Shaping a minibinder for the phosphocarrier protein HPr

The site on phosphocarrier protein HPr poses a problem of mixed chemistry. Exposed hydrophobic side chains on its helices lie close to hydroxyls, backbone groups and charges of both signs. A binder has to cover the greasy surface while compensating any polar group it takes out of water. Every structure and binding outcome described here is computed, not measured.

The target sequence: MVKTEYEIRHEEGLHARPASDLCKEANRFKSSVTISKDGEDYDAKSVLMVLCMGAVKGDVIEIRAEGDDEKEALEAVIKSLDTE

The starting binder, 67 residues forming three helices: SRAKLIATILRKRNEVLELIAEKASPYMSAKDLETLRQMIIDETDSMIKSGQLRKANKIFDKILANL

Predicted complex (target, then binder):
């Protein structure tokens, strides 16, 4: 299991495009990918849960990946969030 | 009733799809937007099929509040 904290830097936060991209990246991997925000867990492979999370600029989230490809999954998810 | 709750979920889903298309169309390709629409439709259908009606309803309420 690997994890990191990530601060959302985009003015518009996680909106439709970043949510779609994040979900697509997470689904490429066998590992589970969970995002924790304000004590609530969200499945990063679920576009509905990612949209539901409502992360905005300045929010600190925790990204956790667990599985055989957990390091690759975490790196890909972080890269997706940075590309915005 | 079950049927009424499903109808409510689908109406909310359609509202989300309309808002996403309106707000994201200047910034997403038509292909990427259609992919996102299909992801939302497929996941909604999966939740309804598995009986997660109250969860789906709450999720859409929260998504609508975020848009």
């Amino acid at each position: 299991m690997v994890k990191t904290e990530y601060e959302i830097r985009h003015e518009e936060g996680l909106h439709a495009r970043p949510a779609s991209d994040l979900c697509k990246e997470a689904n490429r991997f066998k590992s589970s990918v969970t995002i924790s925000k304000d004590g609530e867990d969200y499945d990063a492979k679920s576009v509905l849960m990612v949209l539901c999370m409502g992360a905005v600029k300045g929010d600190v989230i925790e990204i956790r990946a667990e599985g055989d490809d957990e390091k690759e999954a975490l790196e890909a998810v972080i890269k997706s969030l940075d590309t915005e | 009733s079950r049927a009424k709750l499903i109808a409510t979920i689908l109406r909310k889903r359609n509202e989300v799809l309309e808002l996403i298309a309106e707000k994201a169309s200047p910034y997403m390709s038509a292909k990427d937007l259609e992919t996102l629409r299909q992801m939302i439709i497929d996941e909604t259908d999966s939740m309804i099929k598995s009986g997660q009606l109250r969860k789906a309803n709450k999720i859409f309420d929260k998504i609508l509040a975020n848009l």

Each trial mutates the template, meaning the best design so far, and is judged against it. Mutations are always in the binder.

Trial 1. I20->V/F60->R/K62->V alters helix 1, where I20 touches target A16, and helix 3, where F60 and K62 rest on target L48 and C52, respectively. The variant's predicted grip is far looser than before. No reliable pose emerges, so there are no new contacts to read. A charge beside target L48 is a plausible culprit, but the three effects cannot be separated.

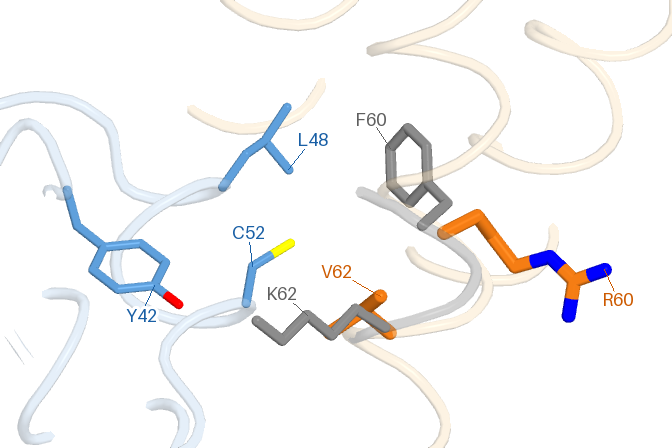
K62->V and F60->R near target Y42, L48 and C52, with old side chains in gray, new ones in orange and target residues in blue. Dashes in these pictures mark polar contacts in a single prediction; the text counts only contacts that most of the models share.

Trial 2. M28->D/L36->E replaces a loop methionine lying against target R17 and a helix 2 leucine covering target A16 and S20. The pair has essentially no effect on predicted binding and is not kept. D28 forms a salt bridge with target R17, while E36 hydrogen-bonds to that arginine's backbone and to target S20. These bonds may only repay the cost of taking two carboxylates out of water.

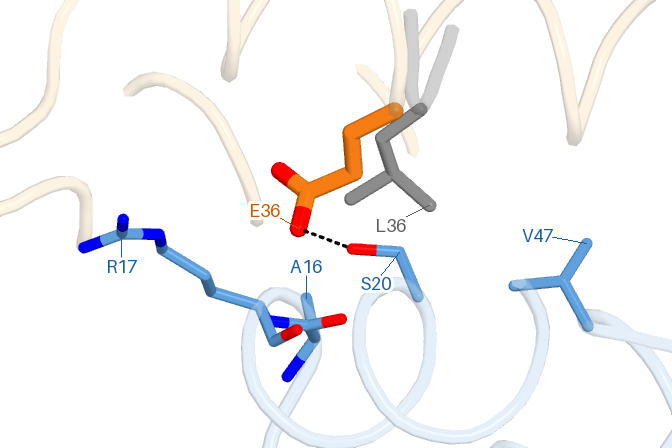
L36->E beside target A16, R17, S20 and V47.

Trial 3. A24->V/E43->L/F60->K changes one residue per helix. A24 grazes target A16, E43 hydrogen-bonds to target S46 and the V47 backbone, and F60 meets target L48. Carrying these mutations, the binder forms a far weaker predicted interaction than the template, with no dependable pose. Leucine cannot make the glutamate's hydrogen bonds, and lysine is a poor partner for a hydrophobic surface, so either could contribute.

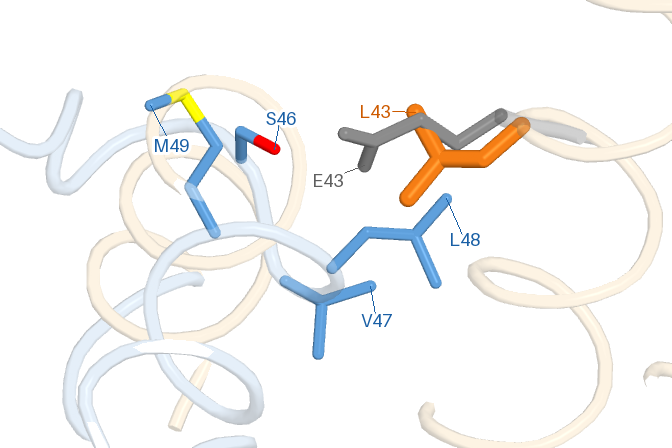
E43->L, superimposed on the template's pose, with target S46, V47, L48 and M49.

Trial 4. E43->D/K62->R shortens the helix 2 acid bonded to target S46 and V47, and replaces the lysine on target C52. The modelled grip is tighter than before, and this variant becomes the template. D43 keeps the earlier hydrogen bonds and adds one to the target's L48 backbone. R62 gains a salt bridge with target E40 and hydrogen bonds to target Y42 and the C52 backbone. The shorter acid probably fits the backbone amides better, and arginine's broad guanidinium group can serve several partners, though neither mutation is tested alone.

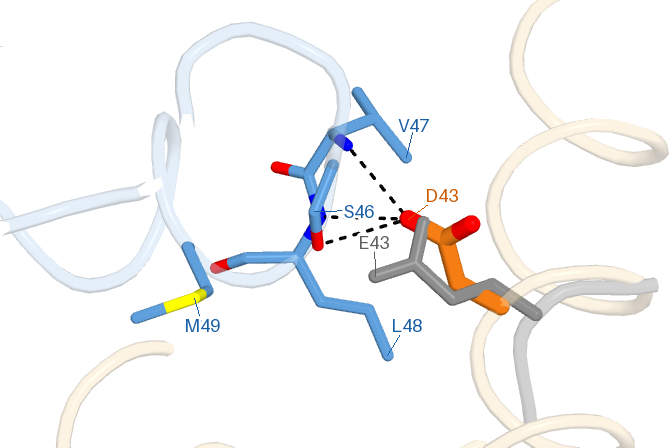
E43->D among target S46, V47, L48 and M49.

Trial 5. Y27->R/M28->N/R62->E replaces that arginine, along with M28, which covers target A16 and R17, and Y27 of helix 1, whose backbone bonds to target R17. Together they impair predicted binding. R27 finds a salt bridge with target E12, but N28 makes only glancing contacts and E62 retains just the contact with target C52. An acid near target E40 probably turns attraction into repulsion, and the lost loop packing may add to the cost.

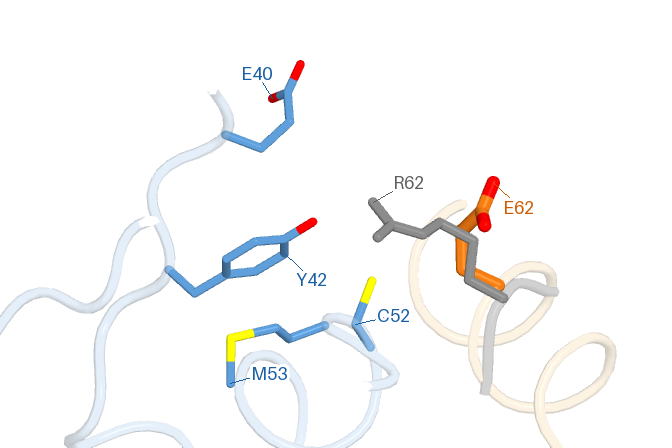
R62->E with target E40, Y42, C52 and M53.

Trial 6. Y27->S/K55->L changes the tyrosine bonded to target R17 and a helix 3 lysine that brushes target M49. The computed interaction roughly matches that of the template, which stays. S27 preserves the hydrogen bond, and L55 makes no lasting contact. Because the bond comes from the binder's main chain, the tyrosine ring appears dispensable.

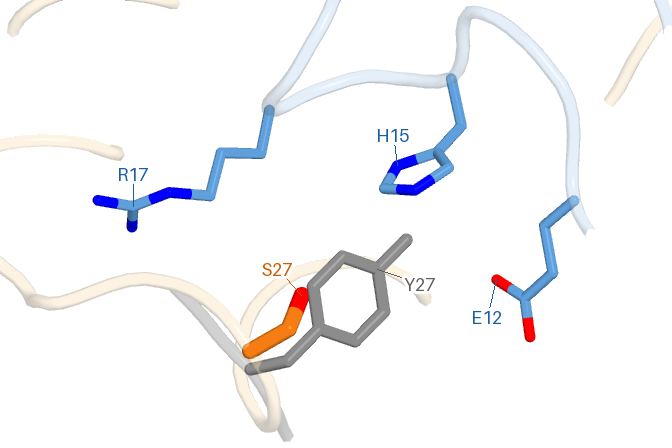
Y27->S near target E12, H15 and R17.

Trial 7. Y27->N/M39->Y again varies the partner of target R17, and replaces a helix 2 methionine lying on target C23, K24 and V47. The predicted grip is about as tight as before, and neither mutation is kept. N27 holds the backbone bond and Y39 touches the same three residues, suggesting that a ring fits here but adds little.

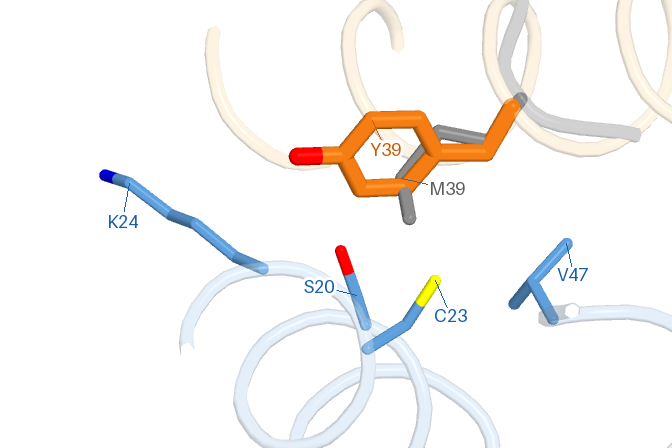
M39->Y beside target S20, C23, K24 and V47.

Trial 8. Y27->F/I40->Y/R62->K alters the neighbour of target R17, a helix 2 isoleucine on target L48 and L51, and the arginine linking target E40, Y42 and C52. These mutations severely impair modelled binding. F27 keeps its backbone bond and Y40 also reaches target V47, but K62 only touches target C52. Binder M28 and L36 leave target A16, and binder N66 loses its bond to the target's L51 backbone. The bulky tyrosine may wedge the surfaces apart, compounding the loss of the arginine's bonds.

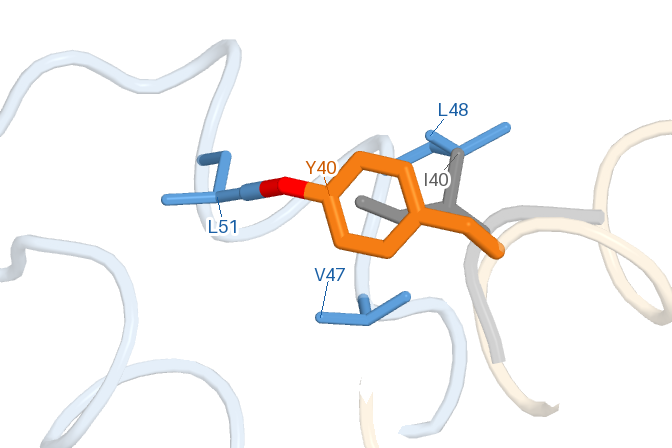
I40->Y with target V47, L48 and L51.

Trial 9. In I20->Q/M28->E/I40->P, the outgoing I20 skims target L51, M28 covers target A16 and R17, and I40 meets target L48 and L51. The resulting interaction is predicted to be far weaker than the template's, and the binder cannot be placed with confidence. Proline lacks the amide hydrogen a helix needs and may distort helix 2, although the two polar replacements could also matter.

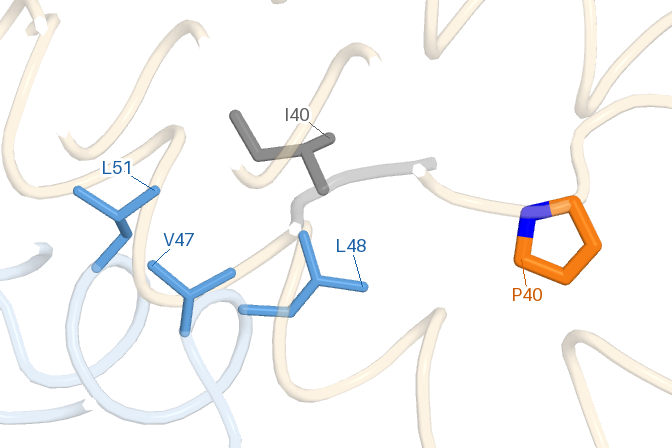
I40->P, overlaid on the template's pose, near target V47, L48 and L51.

Trial 10. L36->M/I40->A/K55->E changes the leucine on target A16 and S20, the isoleucine on target L48 and L51, and the lysine near target M49. The computed grip is about the same, so the template stands. A40 touches only target L48, M36 extends to target V47 and L51, and E55 has no stable partner. Binder D32 gains a salt bridge with target K24, while binder N66 loses its bond to the target's C52 backbone. Methionine may fill the space that alanine leaves.

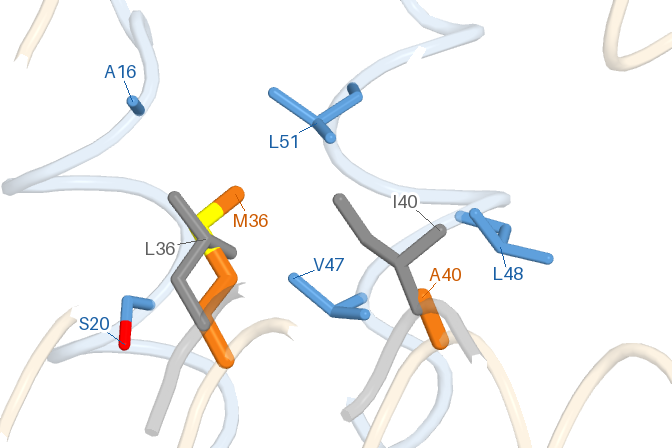
L36->M and I40->A with target A16, S20, V47, L48 and L51.

Trial 11. L36->R/I40->L/R62->H revisits the helix 2 pair covering target A16, S20, L48 and L51, plus the arginine paired with target E40. Predicted binding suffers greatly, and no trustworthy pose is found. Arginine at 36 would bring positive charge near target R17, and histidine is probably too short to reproduce the bonds at 62, but both explanations are conjecture.

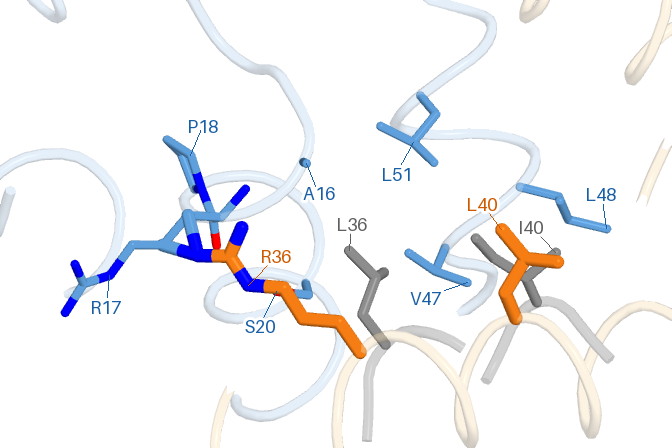
L36->R and I40->L near target A16, R17, S20, L48 and L51.

Trial 12. Y27->T/D43->N changes the tyrosine beside target R17 and neutralizes the aspartate bonded to target S46 and the V47 and L48 backbone. The modelled interaction is on a par with the template's, and the mutations are set aside. T27 keeps its backbone bond, and N43 retains the bonds to target S46 and V47, though not to L48. Compact hydrogen bonding therefore seems to matter more than charge at 43.

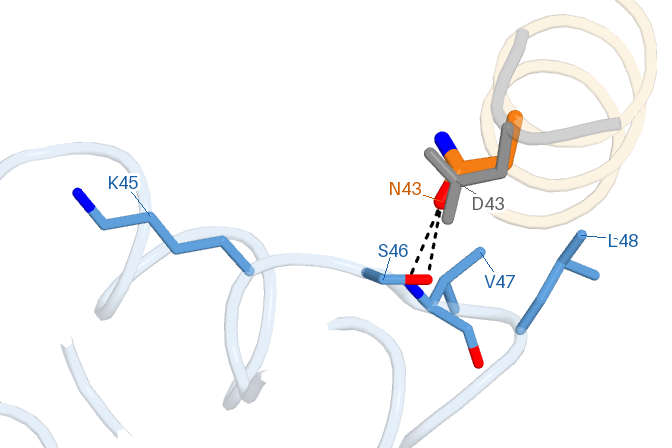
D43->N beside target K45, S46, V47 and L48.

Trial 13. Y27->F/M39->W/I40->M replaces the tyrosine at target R17, the methionine on target C23, K24 and V47, and the isoleucine on target L48 and L51. The variant's predicted grip is looser than before. F27 only grazes target R17, W39 trades target V47 for S20, and M40 loses target L51. Binder L36 picks up target V47, while binder D43 loses its bond to the target's L48 backbone. The large indole may shift helix 2, though its effect is not isolated.

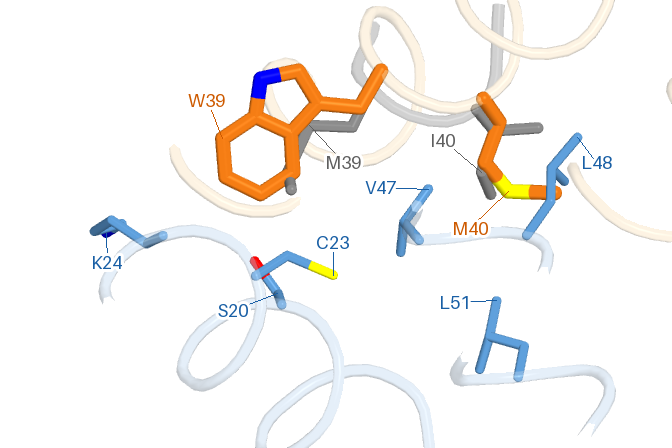
M39->W and I40->M with target S20, C23, K24, V47, L48 and L51.

Trial 14. M28->Y/D43->W/F60->I changes the loop contact with target A16 and R17, the aspartate bonded around target S46, and the ring on target L48. The combination sharply impairs computed binding and leaves the pose uncertain. Tryptophan probably cannot fit where aspartate sits or accept its hydrogen bonds, but the other mutations may share the blame.

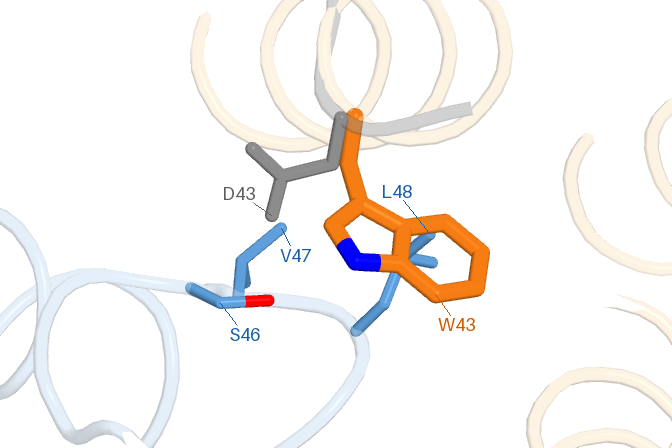
D43->W, placed in the template's pose, with target S46, V47 and L48.

Trial 15. Y27->E/D32->E/T35->E introduces three glutamates. Y27 bonds through its backbone to target R17, while on helix 2, D32 has no steady partner and T35 just reaches target K24. Carrying all three, the binder forms a stronger predicted interaction and becomes the template. E27 keeps the backbone bond, lies against target R17 and hydrogen-bonds to target H15. E32 and E35 form salt bridges with target R17 and K24, respectively, although binder I40 loses target L51. Long acidic side chains appear to complement this basic edge, with the credit belonging to the set.

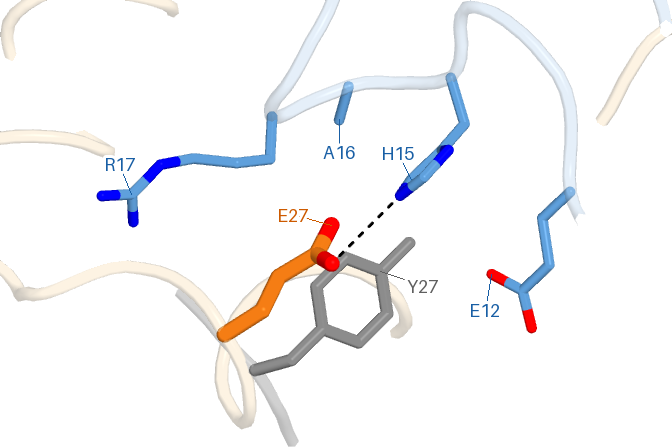
Y27->E among target E12, H15, A16 and R17.

Trial 16. In I20->L/R62->Y/I63->Y, the outgoing I20 brushes target A16 and L51, R62 bonds to target E40, Y42 and C52, and I63 of helix 3 nestles against target L48, L51 and C52. The modelled grip is far looser than before. L20 behaves like its predecessor, but Y62 touches only target C52 and Y63 only target L51. Binder N66 loses both bonds to the target backbone, and binder L36 leaves target S20. Besides removing the arginine's bonds, the adjacent rings may lift helix 3 away.

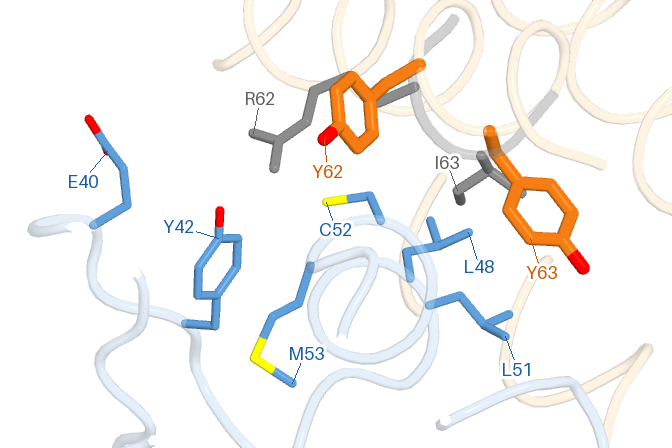
R62->Y and I63->Y with target E40, Y42, L48, L51 and C52.

Trial 17. E27->D/I40->P shortens the glutamate engaging target H15 and R17 and replaces the isoleucine on target L48. The pair greatly impairs predicted binding. D27 has no lasting contact, and P40 touches target V47 instead. Binder M28 and L36 lose target A16 and S20, respectively, while binder I20 and K55 settle on target A16 and M49. This rearrangement suggests that proline disturbs helix 2, and aspartate may also lack the necessary reach.

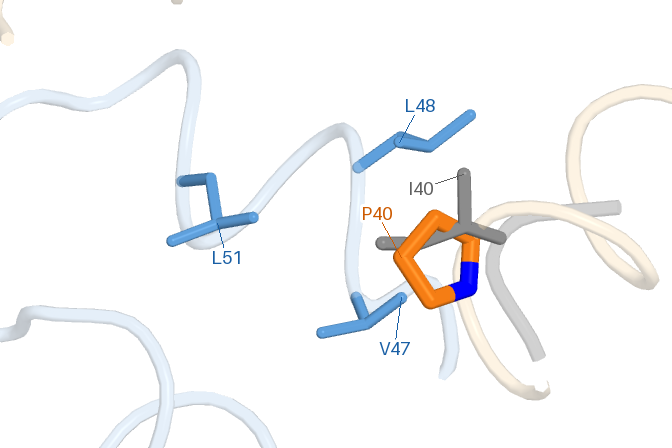
I40->P beside target V47, L48 and L51.

The best design overall comes from trial 15. It carries Y27->E/D32->E/T35->E/E43->D/K62->R and is predicted to bind far better than the start, with a confidently modelled interface.

Its sequence: SRAKLIATILRKRNEVLELIAEKASPEMSAKELEELRQMIIDDTDSMIKSGQLRKANKIFDRILANL

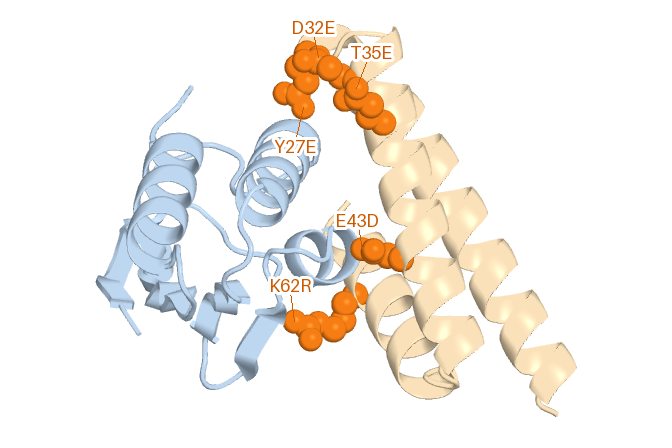
The final complex, with the target in pale blue, the binder in pale orange and side chains that differ from the start as orange spheres.

The predictions favor a hydrophobic center with polar anchors around it. Binder I40, I59, F60 and I63 surround target L48, while binder M28, L36 and M39 cover the target helix running from A16 to K24. Position 43 suits a compact hydrogen-bond acceptor, aspartate or asparagine, facing target S46 and the adjoining backbone. Position 62 suits arginine, the only residue tried that links target E40, Y42 and C52, with binder N66 holding the target backbone nearby. Glutamates at 27, 32 and 35 together complement target H15, R17 and K24.

The predictions disfavor proline in helix 2, hydrophobic residues at 43, positive charge at 36 or 60, and replacement of binder R62. Tyrosine is tolerated at 39, but tryptophan there and tyrosine at 40 or 63 appear only in variants with weaker predicted binding. Since every trial combines mutations, these are patterns to avoid rather than proven effects of single residues.